Researcher: The target is a DUF3575 domain-containing protein from Capnocytophaga, possibly just one domain of it.

Target sequence: MKKIILMLIVSFPLFTKAQDIAVKRQIGIDATMLGVGAFIEQPISTNILAEISAGVGSSVLKNLGSINYVFDDFRPYTRIELKRFYNRDNRIRKNKNILFNKGNYIGFQNKLYYGIKADEGTHTFMINELHWGVQTELHNRLLLNFHIGLGYASTKYSLYSSFLPTIGLKIKYVIF

Starting minibinder: SERRAEKLAELLALAVEMQAVSAALMELTLSPPSDDPDDRRERAEERAELLRQWREKAPPLFDFVREINDD

Modelled complex:
């Protein structure tokens, strides 16, 4: 009995330290040039973070030879991402800030756009991305999130549609 | 200070432009397939131009983000 309790007590500091360096649950809002939404970041393990986000985004109207933002055609979206952070241990060793789930990661993201207009009505589009990302603090609770990678877009019309490069820049504000 | 502010402004403008390029690529990819050969050709040409812009402009933006992240 006493030996088991002692082993549990001795092991407790190691468990607590692992939790101190782990990614944390965060809830807030995010914004890009193309939309606004809310997010929940949920720890899966010490360096793996799941994120769920939903919001409304605008579209880009493409005419031949020009690109124009369209702010009157809002599209609901949902987004699920798994982030594997790979440089948090190094940041801790260098006594660098890891607050607000700051760090570099490799991520897999599924994004669904609803209400995309087409000649045949409205459609749901799906994009799956594998990307490199950075989440860093600009100011207390105000985060910059950038990612760059490769996406695969699919619909019922183009299930085998091509890959495309992806890039995203968003500002996040952590409420909780 | 002044050089940093000018560089930041330039890279922010680049980020806005790159998000527009990426959104245009997404819209083009998400568009229903066309049976019109001329429309398919126009889409292919537009996609190629957007990919060229992406390849030209993404490296400077990536480097800027890395610089911010190092601090």
């Amino acid at each position: 009995m006493k030996k088991i309790i002692l082993m549990l007590i001795v092991s407790f500091p190691l468990f607590t330290k692992a939790q101190d360096i782990a990614v944390k649950r965060q809830i807030g809002i995010d914004a890009t040039m193309l939309g606004v939404g809310a997010f929940i970041e949920q720890p899966i393990s010490t360096n793996i973070l799941a994120e769920i986000s939903a919001g409304v985004g605008s579209s880009v109207l493409k005419n031949l030879g020009s690109i124009n933002y369209v702010f009157d055609d809002f599209r609901p979206y949902t987004r699920i991402e798994l982030k594997r952070f790979y440089n948090r241990d190094n940041r801790i060793r260098k006594n660098k800030n890891i607050l607000f789930n700051k760090g570099n990661y490799i991520g897999f993201q599924n994004k669904l756009y609803y209400g995309i207009k087409a000649d045949e009505g409205t459609h749901t589009f799906m994009i799956n991305e594998l990307h490199w990302g950075v989440q860093t603090e600009l100011h207390n609770r105000l985060l910059l999130n950038f990612h760059i990678g490769l996406g695969y877009a699919s619909t019922k019309y183009s299930l085998y549609s091509s890959f495309l490069p992806t890039i995203g820049l968003k500002i996040k504000y952590v409420i909780f | 200070s002044e050089r940093r502010a000018e560089k930041l402004a330039e890279l922010l403008a680049l980020a806005v432009e790159m998000q527009a390029v990426s959104a245009a690529l997404m819209e083009l990819t998400l568009s229903p397939p066309s049976d019109d050969p001329d429309d398919r050709r126009e889409r292919a040409e537009e996609r190629a131009e957007l990919l060229r812009q992406w390849r030209e402009k993404a490296p400077p933006l990536f480097d800027f983000v890395r610089e911010i992240n190092d601090d």

Modeller: Every structure and binding outcome here is computed, and none is measured.

Researcher: What does E46Q do? The binder's Glu46, in helix 2, only grazes the target's Lys62.

Modeller: Predicted affinity is essentially unchanged, so the starting design remains the reference, our best so far. Gln46 rests against the target's Leu64, while the binder's Arg47 loses its hydrogen bond to Ser162. The two changes may offset each other.

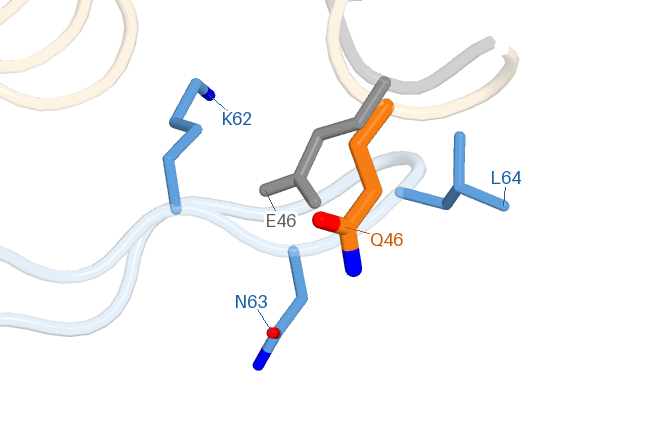
E46Q near the target's Lys62 and Leu64, with the old side chain gray, the new one orange and target residues blue. Dashes in these pictures mark polar contacts in a single prediction; the description keeps to bonds found in a majority of the models.

Researcher: And L61V? The binder's Leu61, in helix 2, lies against the target's Phe146 and Ile167.

Modeller: It ranks about level and is not kept. Valine reaches the same partners, so this hydrophobic patch seems to tolerate a shorter side chain.

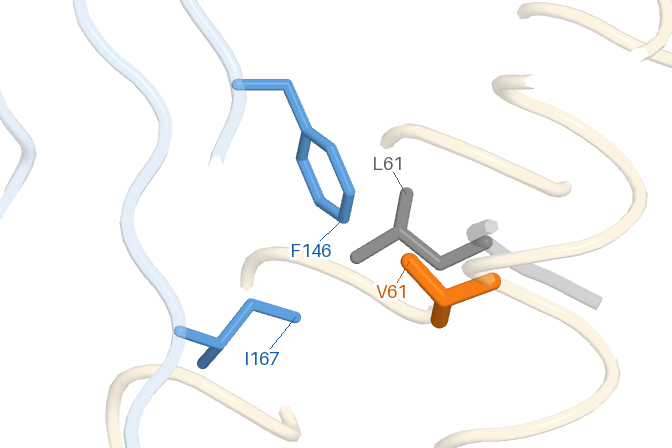
L61V beside the target's Phe146 and Ile167.

Researcher: Take A15S with L30F, both in helix 1. Ala15 contacts the target's Leu169, and Leu30 its Phe125 and Ala153.

Modeller: Predicted affinity rises, making this the reference. Ser15 hardly reaches Leu169, while Phe30 meets the target's Tyr113, Phe125 and Ile127. A broad ring plausibly suits those aromatic and aliphatic neighbors, though neither replacement is tested alone.

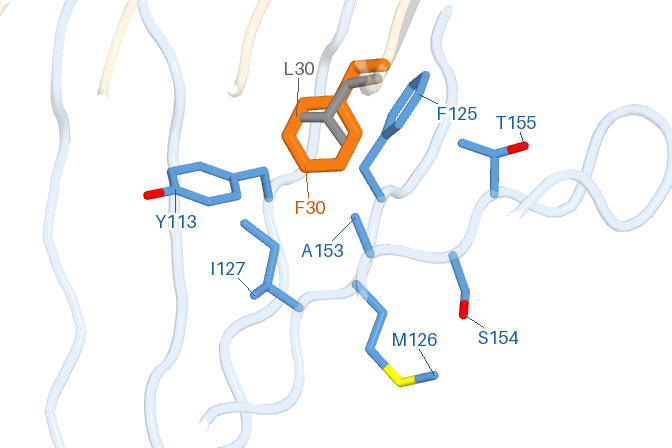
L30F among the target's Tyr113, Phe125, Ile127 and Ala153.

Researcher: How about R4L, Q19E and W54F? In helix 1, Arg4 brushes the target's Glu137 and Leu138, and Gln19 contacts its Met33. In helix 2, Trp54 sits on its Ile148 and Pro165.

Modeller: That is a predicted gain, and all three carry forward. Leu4 settles against the target's Leu138, His139 and Leu142. Glu19 adds a hydrogen bond to the Met33 backbone, and Phe54 lies along Pro165, Thr166 and Ile167. The binder's Asp70 also gains a salt bridge to Lys102. Added nonpolar packing and polar pairing could both help, but the credit cannot be divided.

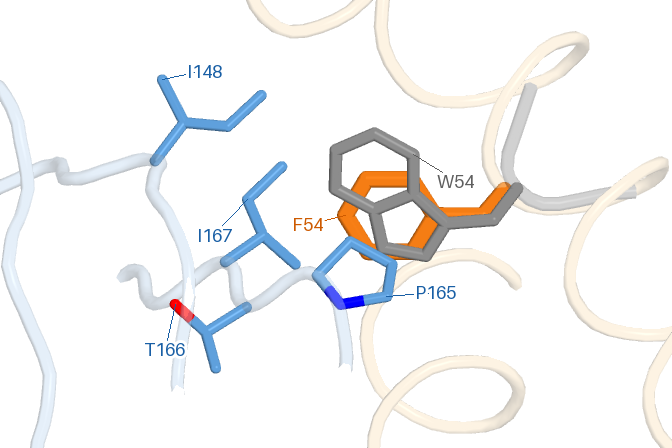
W54F with the target's Ile148, Pro165, Thr166 and Ile167.

Researcher: What about E19Q with E27A, in helix 1? Glu19 has that hydrogen bond to the target's Met33, and Glu27 forms a salt bridge with its Arg75.

Modeller: Computed binding goes down, so the reference stands. Gln19 still touches Met33 without the hydrogen bond, and Ala27 cannot pair with Arg75. The binder's Asp70 also loses its bridges to Arg91 and Lys102. Lost charge pairing is a plausible cause, with neither replacement isolated.

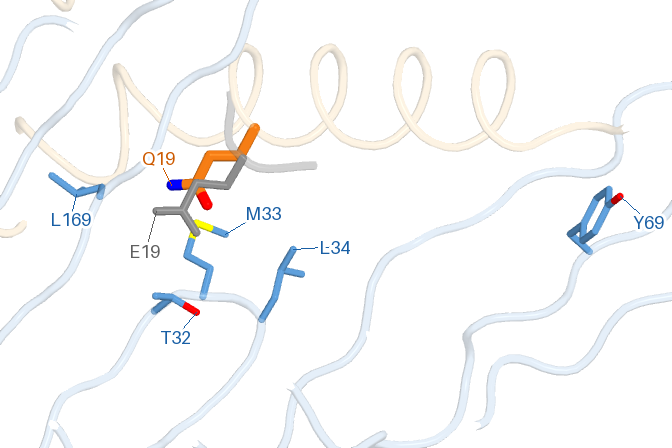
E19Q near the target's Met33, Leu34 and Leu169.

Researcher: Consider F54T and I68V in helix 2. Phe54 covers the target's Pro165, Thr166 and Ile167, and Ile68 meets its Leu144.

Modeller: Predicted affinity falls steeply, and both are discarded. No reliable bound arrangement emerges, so there are no new contacts to read. Both replacements shrink side chains on hydrophobic surface, and I suspect threonine is a poor substitute for the ring.

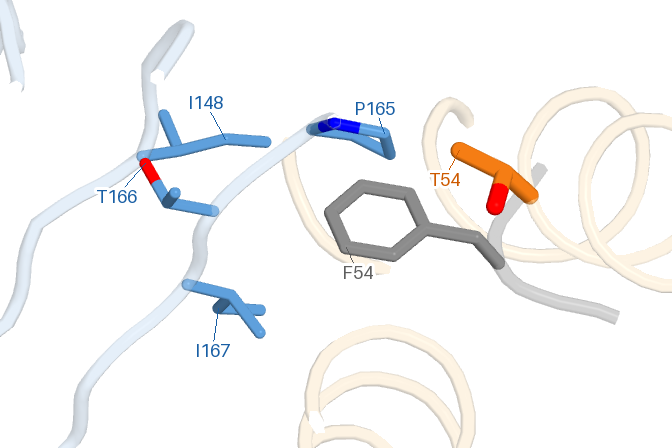
F54T beside the target's Ile148, Pro165, Thr166 and Ile167.

Researcher: And L8D with P32A? Leu8, in helix 1, skims the target's Leu138 and Ile171. Pro32, in the following loop, rests on its Tyr160.

Modeller: The predicted loss is large, and the reference holds. Neither new residue keeps a stable contact, and the binder's Leu4 and Leu11 lose packing too. A charge near hydrophobic residues may dislodge the start of helix 1, or removing proline may loosen the loop.

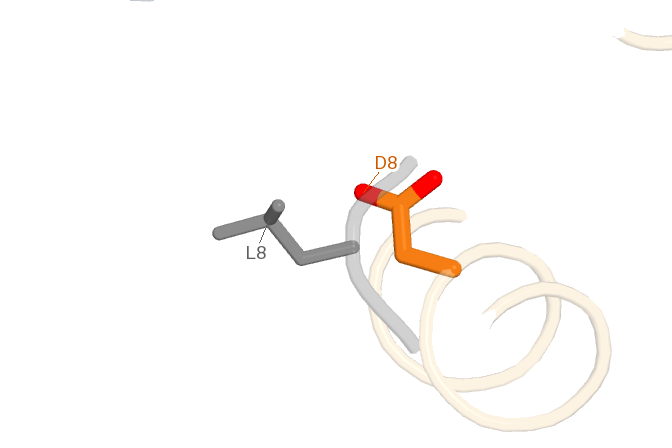
L8D, with the old binder overlaid on the new pose and no target residue close enough to draw.

Researcher: What happens with T29D alone? Thr29, late in helix 1, leans on the target's Ser162.

Modeller: This variant ranks better and becomes the reference. Asp29 keeps the contact and adds a hydrogen bond to Ser162, whose hydroxyl is a natural partner for a carboxylate. The pose also shifts. The binder's Ser22 now hydrogen-bonds to the Pro165 backbone and its Met26 reaches Ala153, while Leu4 leaves Leu138 and His139. The replacement earns the credit, though the benefit may come partly through that repositioning.

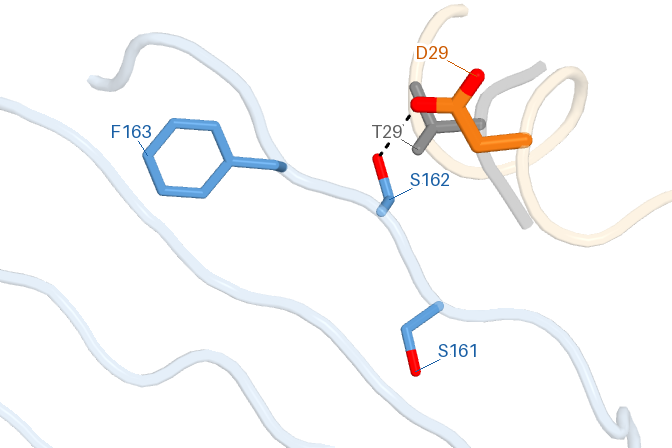
T29D near the target's Ser161, Ser162 and Phe163, with the old binder overlaid on the new pose.

Researcher: Take L8I, E17L and D70K together. In helix 1, Leu8 contacts the target's Ile171 and Glu17 grazes its Ile67. Asp70, in the tail, has a salt bridge to its Arg91 and a backbone hydrogen bond to its Lys96.

Modeller: Computed binding goes down sharply, so none is kept. Ile8 switches to Leu138, Leu17 makes only glancing contact, and Lys70 loses both polar interactions. A positive charge facing arginine and lysine is the likeliest problem, though the other replacements could contribute.

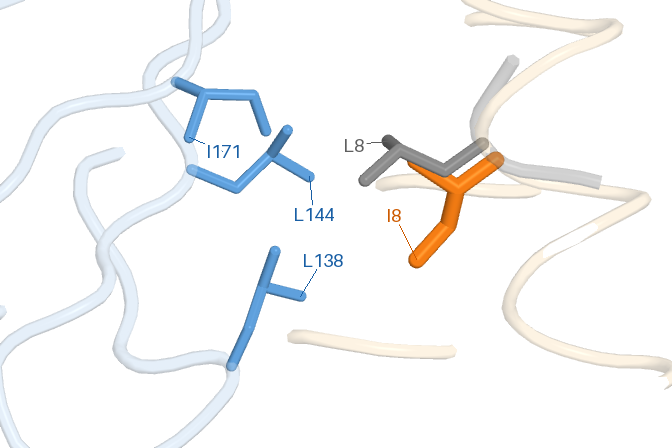
L8I among the target's Leu138, Leu144 and Ile171.

Researcher: How do E17A and F30M fare? Glu17 barely reaches the target's Ile67. Phe30 now spreads over its Ala153 to Thr155 and Tyr160 to Ser162, with a backbone hydrogen bond to Ser158.

Modeller: The pair is far inferior by the score and is dropped. Ala17 just brushes the target's Tyr69. Met30 retains much of the patch but loses Ser161, Ser162 and the hydrogen bond, and the binder's Ser22 loses its bond to Pro165. Helix 1 seems to sit differently, but either replacement could be responsible.

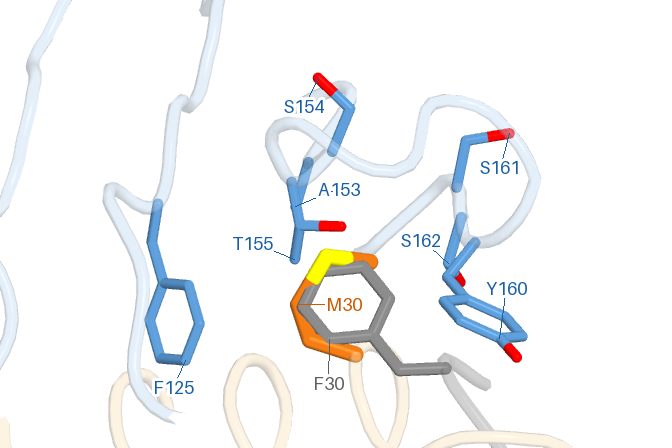
F30M with the target's Phe125, Ala153, Thr155, Tyr160 and Ser162.

Researcher: And R40E? Arg40, in helix 2, has no consistent contact with the target.

Modeller: Predicted affinity holds steady, as does the reference. Glu40 finds no partner either, which probably explains why reversing the charge matters so little.

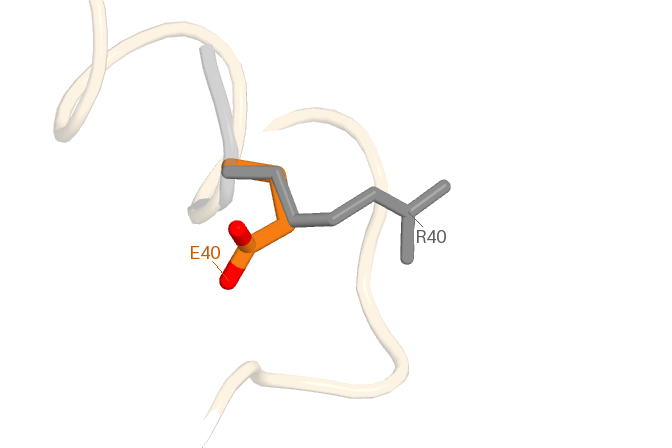
R40E, with no target residue near enough to draw.

Researcher: What of L25I with F30M? Leu25, in helix 1, touches the target's Leu164 and Pro165, and Phe30 occupies the patch around its Ala153 and Tyr160.

Modeller: They rank about even with the reference, which stays. Ile25 keeps only Pro165, while Met30 covers most of the patch and reaches Phe125. Methionine can therefore be tolerated here. That casts suspicion on E17A in the earlier pair, unless Ile25 is compensating.

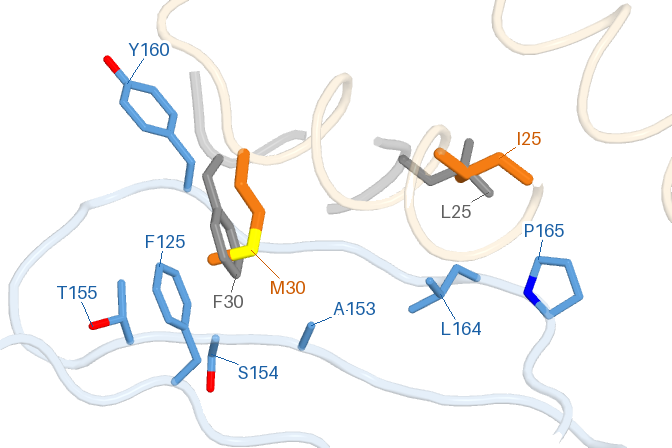
L25I and F30M near the target's Phe125, Ala153, Tyr160, Leu164 and Pro165.

Researcher: Consider L50N and F54I in helix 2. Leu50 has no lasting contact, while Phe54 sits on the target's Ile148 and Pro165 to Ile167.

Modeller: Predicted affinity falls a long way, and neither is retained. The binder cannot be placed with confidence. Both variants that remove the aromatic ring at 54 behave this way, suggesting that hydrophobicity alone is insufficient. Each carries another replacement, however, and asparagine could weaken the helix.

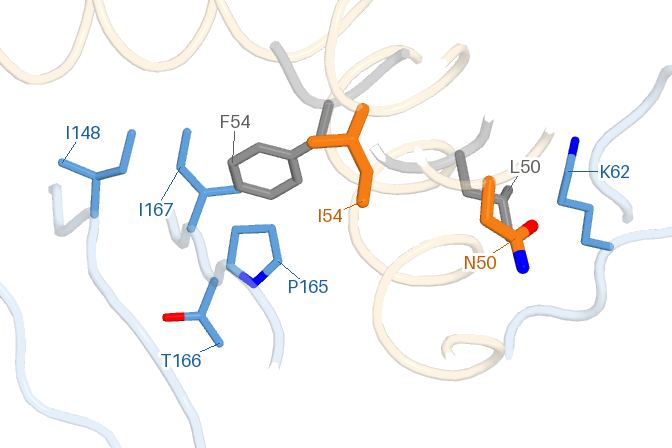
L50N and F54I overlaid on the earlier design's pose, near the target's Lys62, Ile148, Pro165 and Ile167.

Researcher: What about E17M with N69Q? Glu17 skims the target's Ile67. Asn69, at the end of helix 2, hydrogen-bonds to its Asn104 and contacts its Val134.

Modeller: The variant ranks worse and is set aside. Met17 has no stable partner, and Gln69 preserves both interactions, so the contacts do not explain the result. Every variant replacing Glu17 loses ground, although none changes it alone.

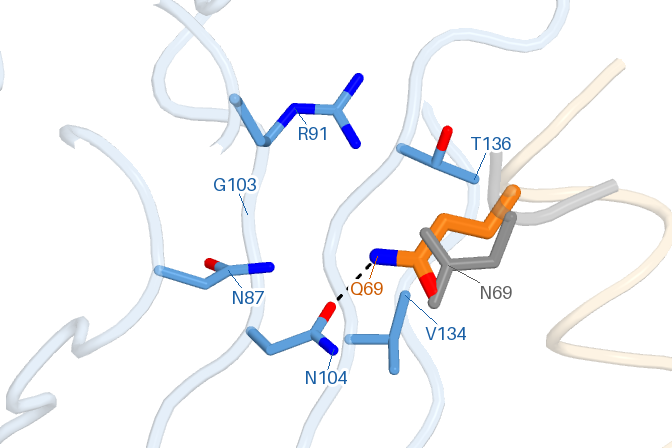
N69Q near the target's Asn104, Val134 and Thr136.

Researcher: And S15F alone? Ser15, in helix 1, lightly touches the target's Leu169.

Modeller: It gives a predicted loss, so serine stays. Phe15 reaches the target's Met33 and Ile167 to Leu169, but the binder's Leu12 loses Leu169, Leu25 loses Leu164, and Pro32 loses Tyr160. The bulky ring probably gains local contact at the expense of the whole helix's fit.

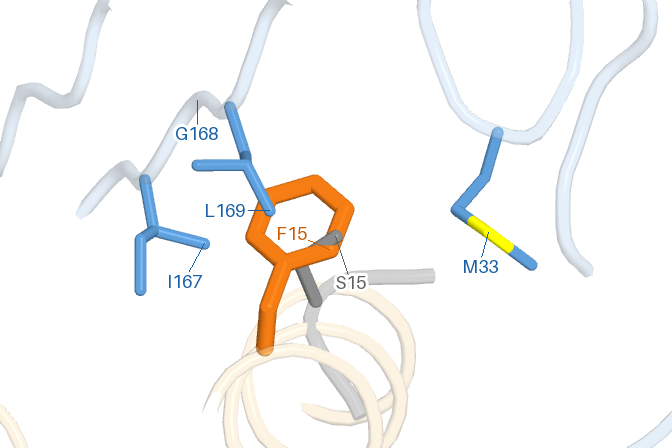
S15F against the target's Met33, Ile167, Gly168 and Leu169.

Researcher: How does E19Q do with L25I? Glu19 now only brushes the target's Leu34 and Ile167, and Leu25 rests on its Leu164 and Pro165.

Modeller: Computed binding goes up, and this becomes the reference. Gln19 nestles against the target's Met33 and Leu61, while Ile25 keeps Pro165. Glu19 had already lost its hydrogen bond, so a neutral amide may now suit these nonpolar neighbors better. The earlier loss with E19Q involved a different pose and E27A. Neither replacement is isolated here.

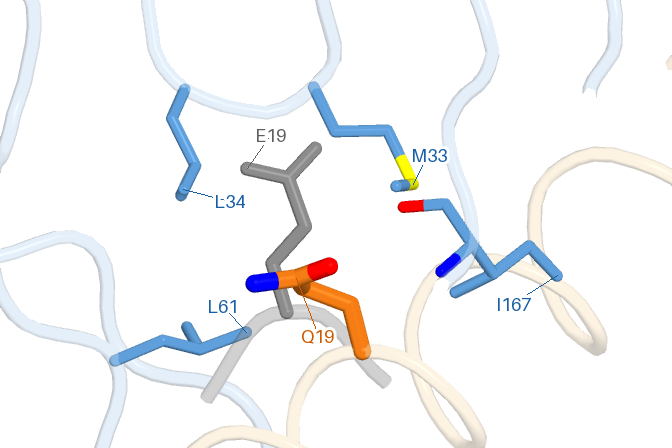
E19Q among the target's Met33, Leu34, Leu61 and Ile167.

Researcher: Which design is best overall?

Modeller: That last variant, which ranks far better than the start and has a confidently predicted interface. It carries R4L, A15S, L25I, T29D, L30F and W54F, with position 19 back to glutamine.

Final sequence: SERLAEKLAELLALSVEMQAVSAAIMELDFSPPSDDPDDRRERAEERAELLRQFREKAPPLFDFVREINDD

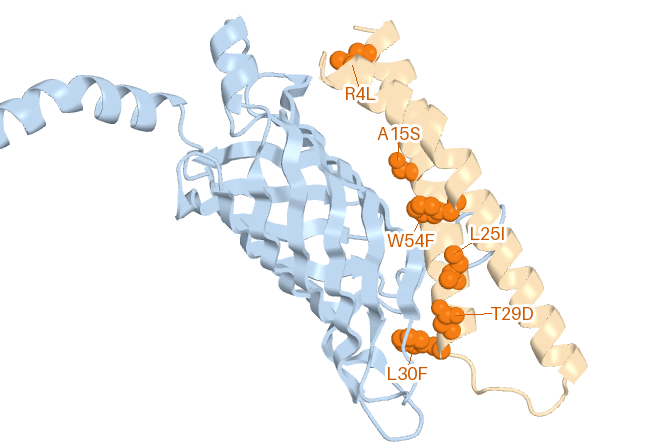
The final complex, with the target pale blue, the binder pale orange and side chains that differ from the start as orange spheres.

Researcher: What does this target want from a binder?

Modeller: The predictions favor hydrophobic coverage of its strands, with polar partners at the edges. On helix 2, that means an aromatic residue at 54 over the target's Ile148 and Pro165 to Ile167. Aliphatic residues at 61, 65 and 68 cover its Phe146, Val134 and Leu144, and the binder's Phe62 meets Trp132.

On helix 1, they favor a small residue at 15, neutral glutamine at 19 in the final pose, and an aliphatic residue at 25 against the target's Pro165. Position 30 suits a large hydrophobic side chain, preferably phenylalanine, near the target's Phe125, Ala153 and Tyr160. Aspartate at 29, bonding to the target's Ser162, is the only gain traced to a single replacement. At the far end, the binder's Asn69 bonds to Asn104, and its acidic Asp70 and Asp71 face Arg91 and Lys96.

The predictions argue against a bulky ring at 15. On evidence from combined replacements only, they also disfavor losing the ring at 54, a positive charge at 70, aspartate at 8, and replacing Glu17, Glu27 or Pro32.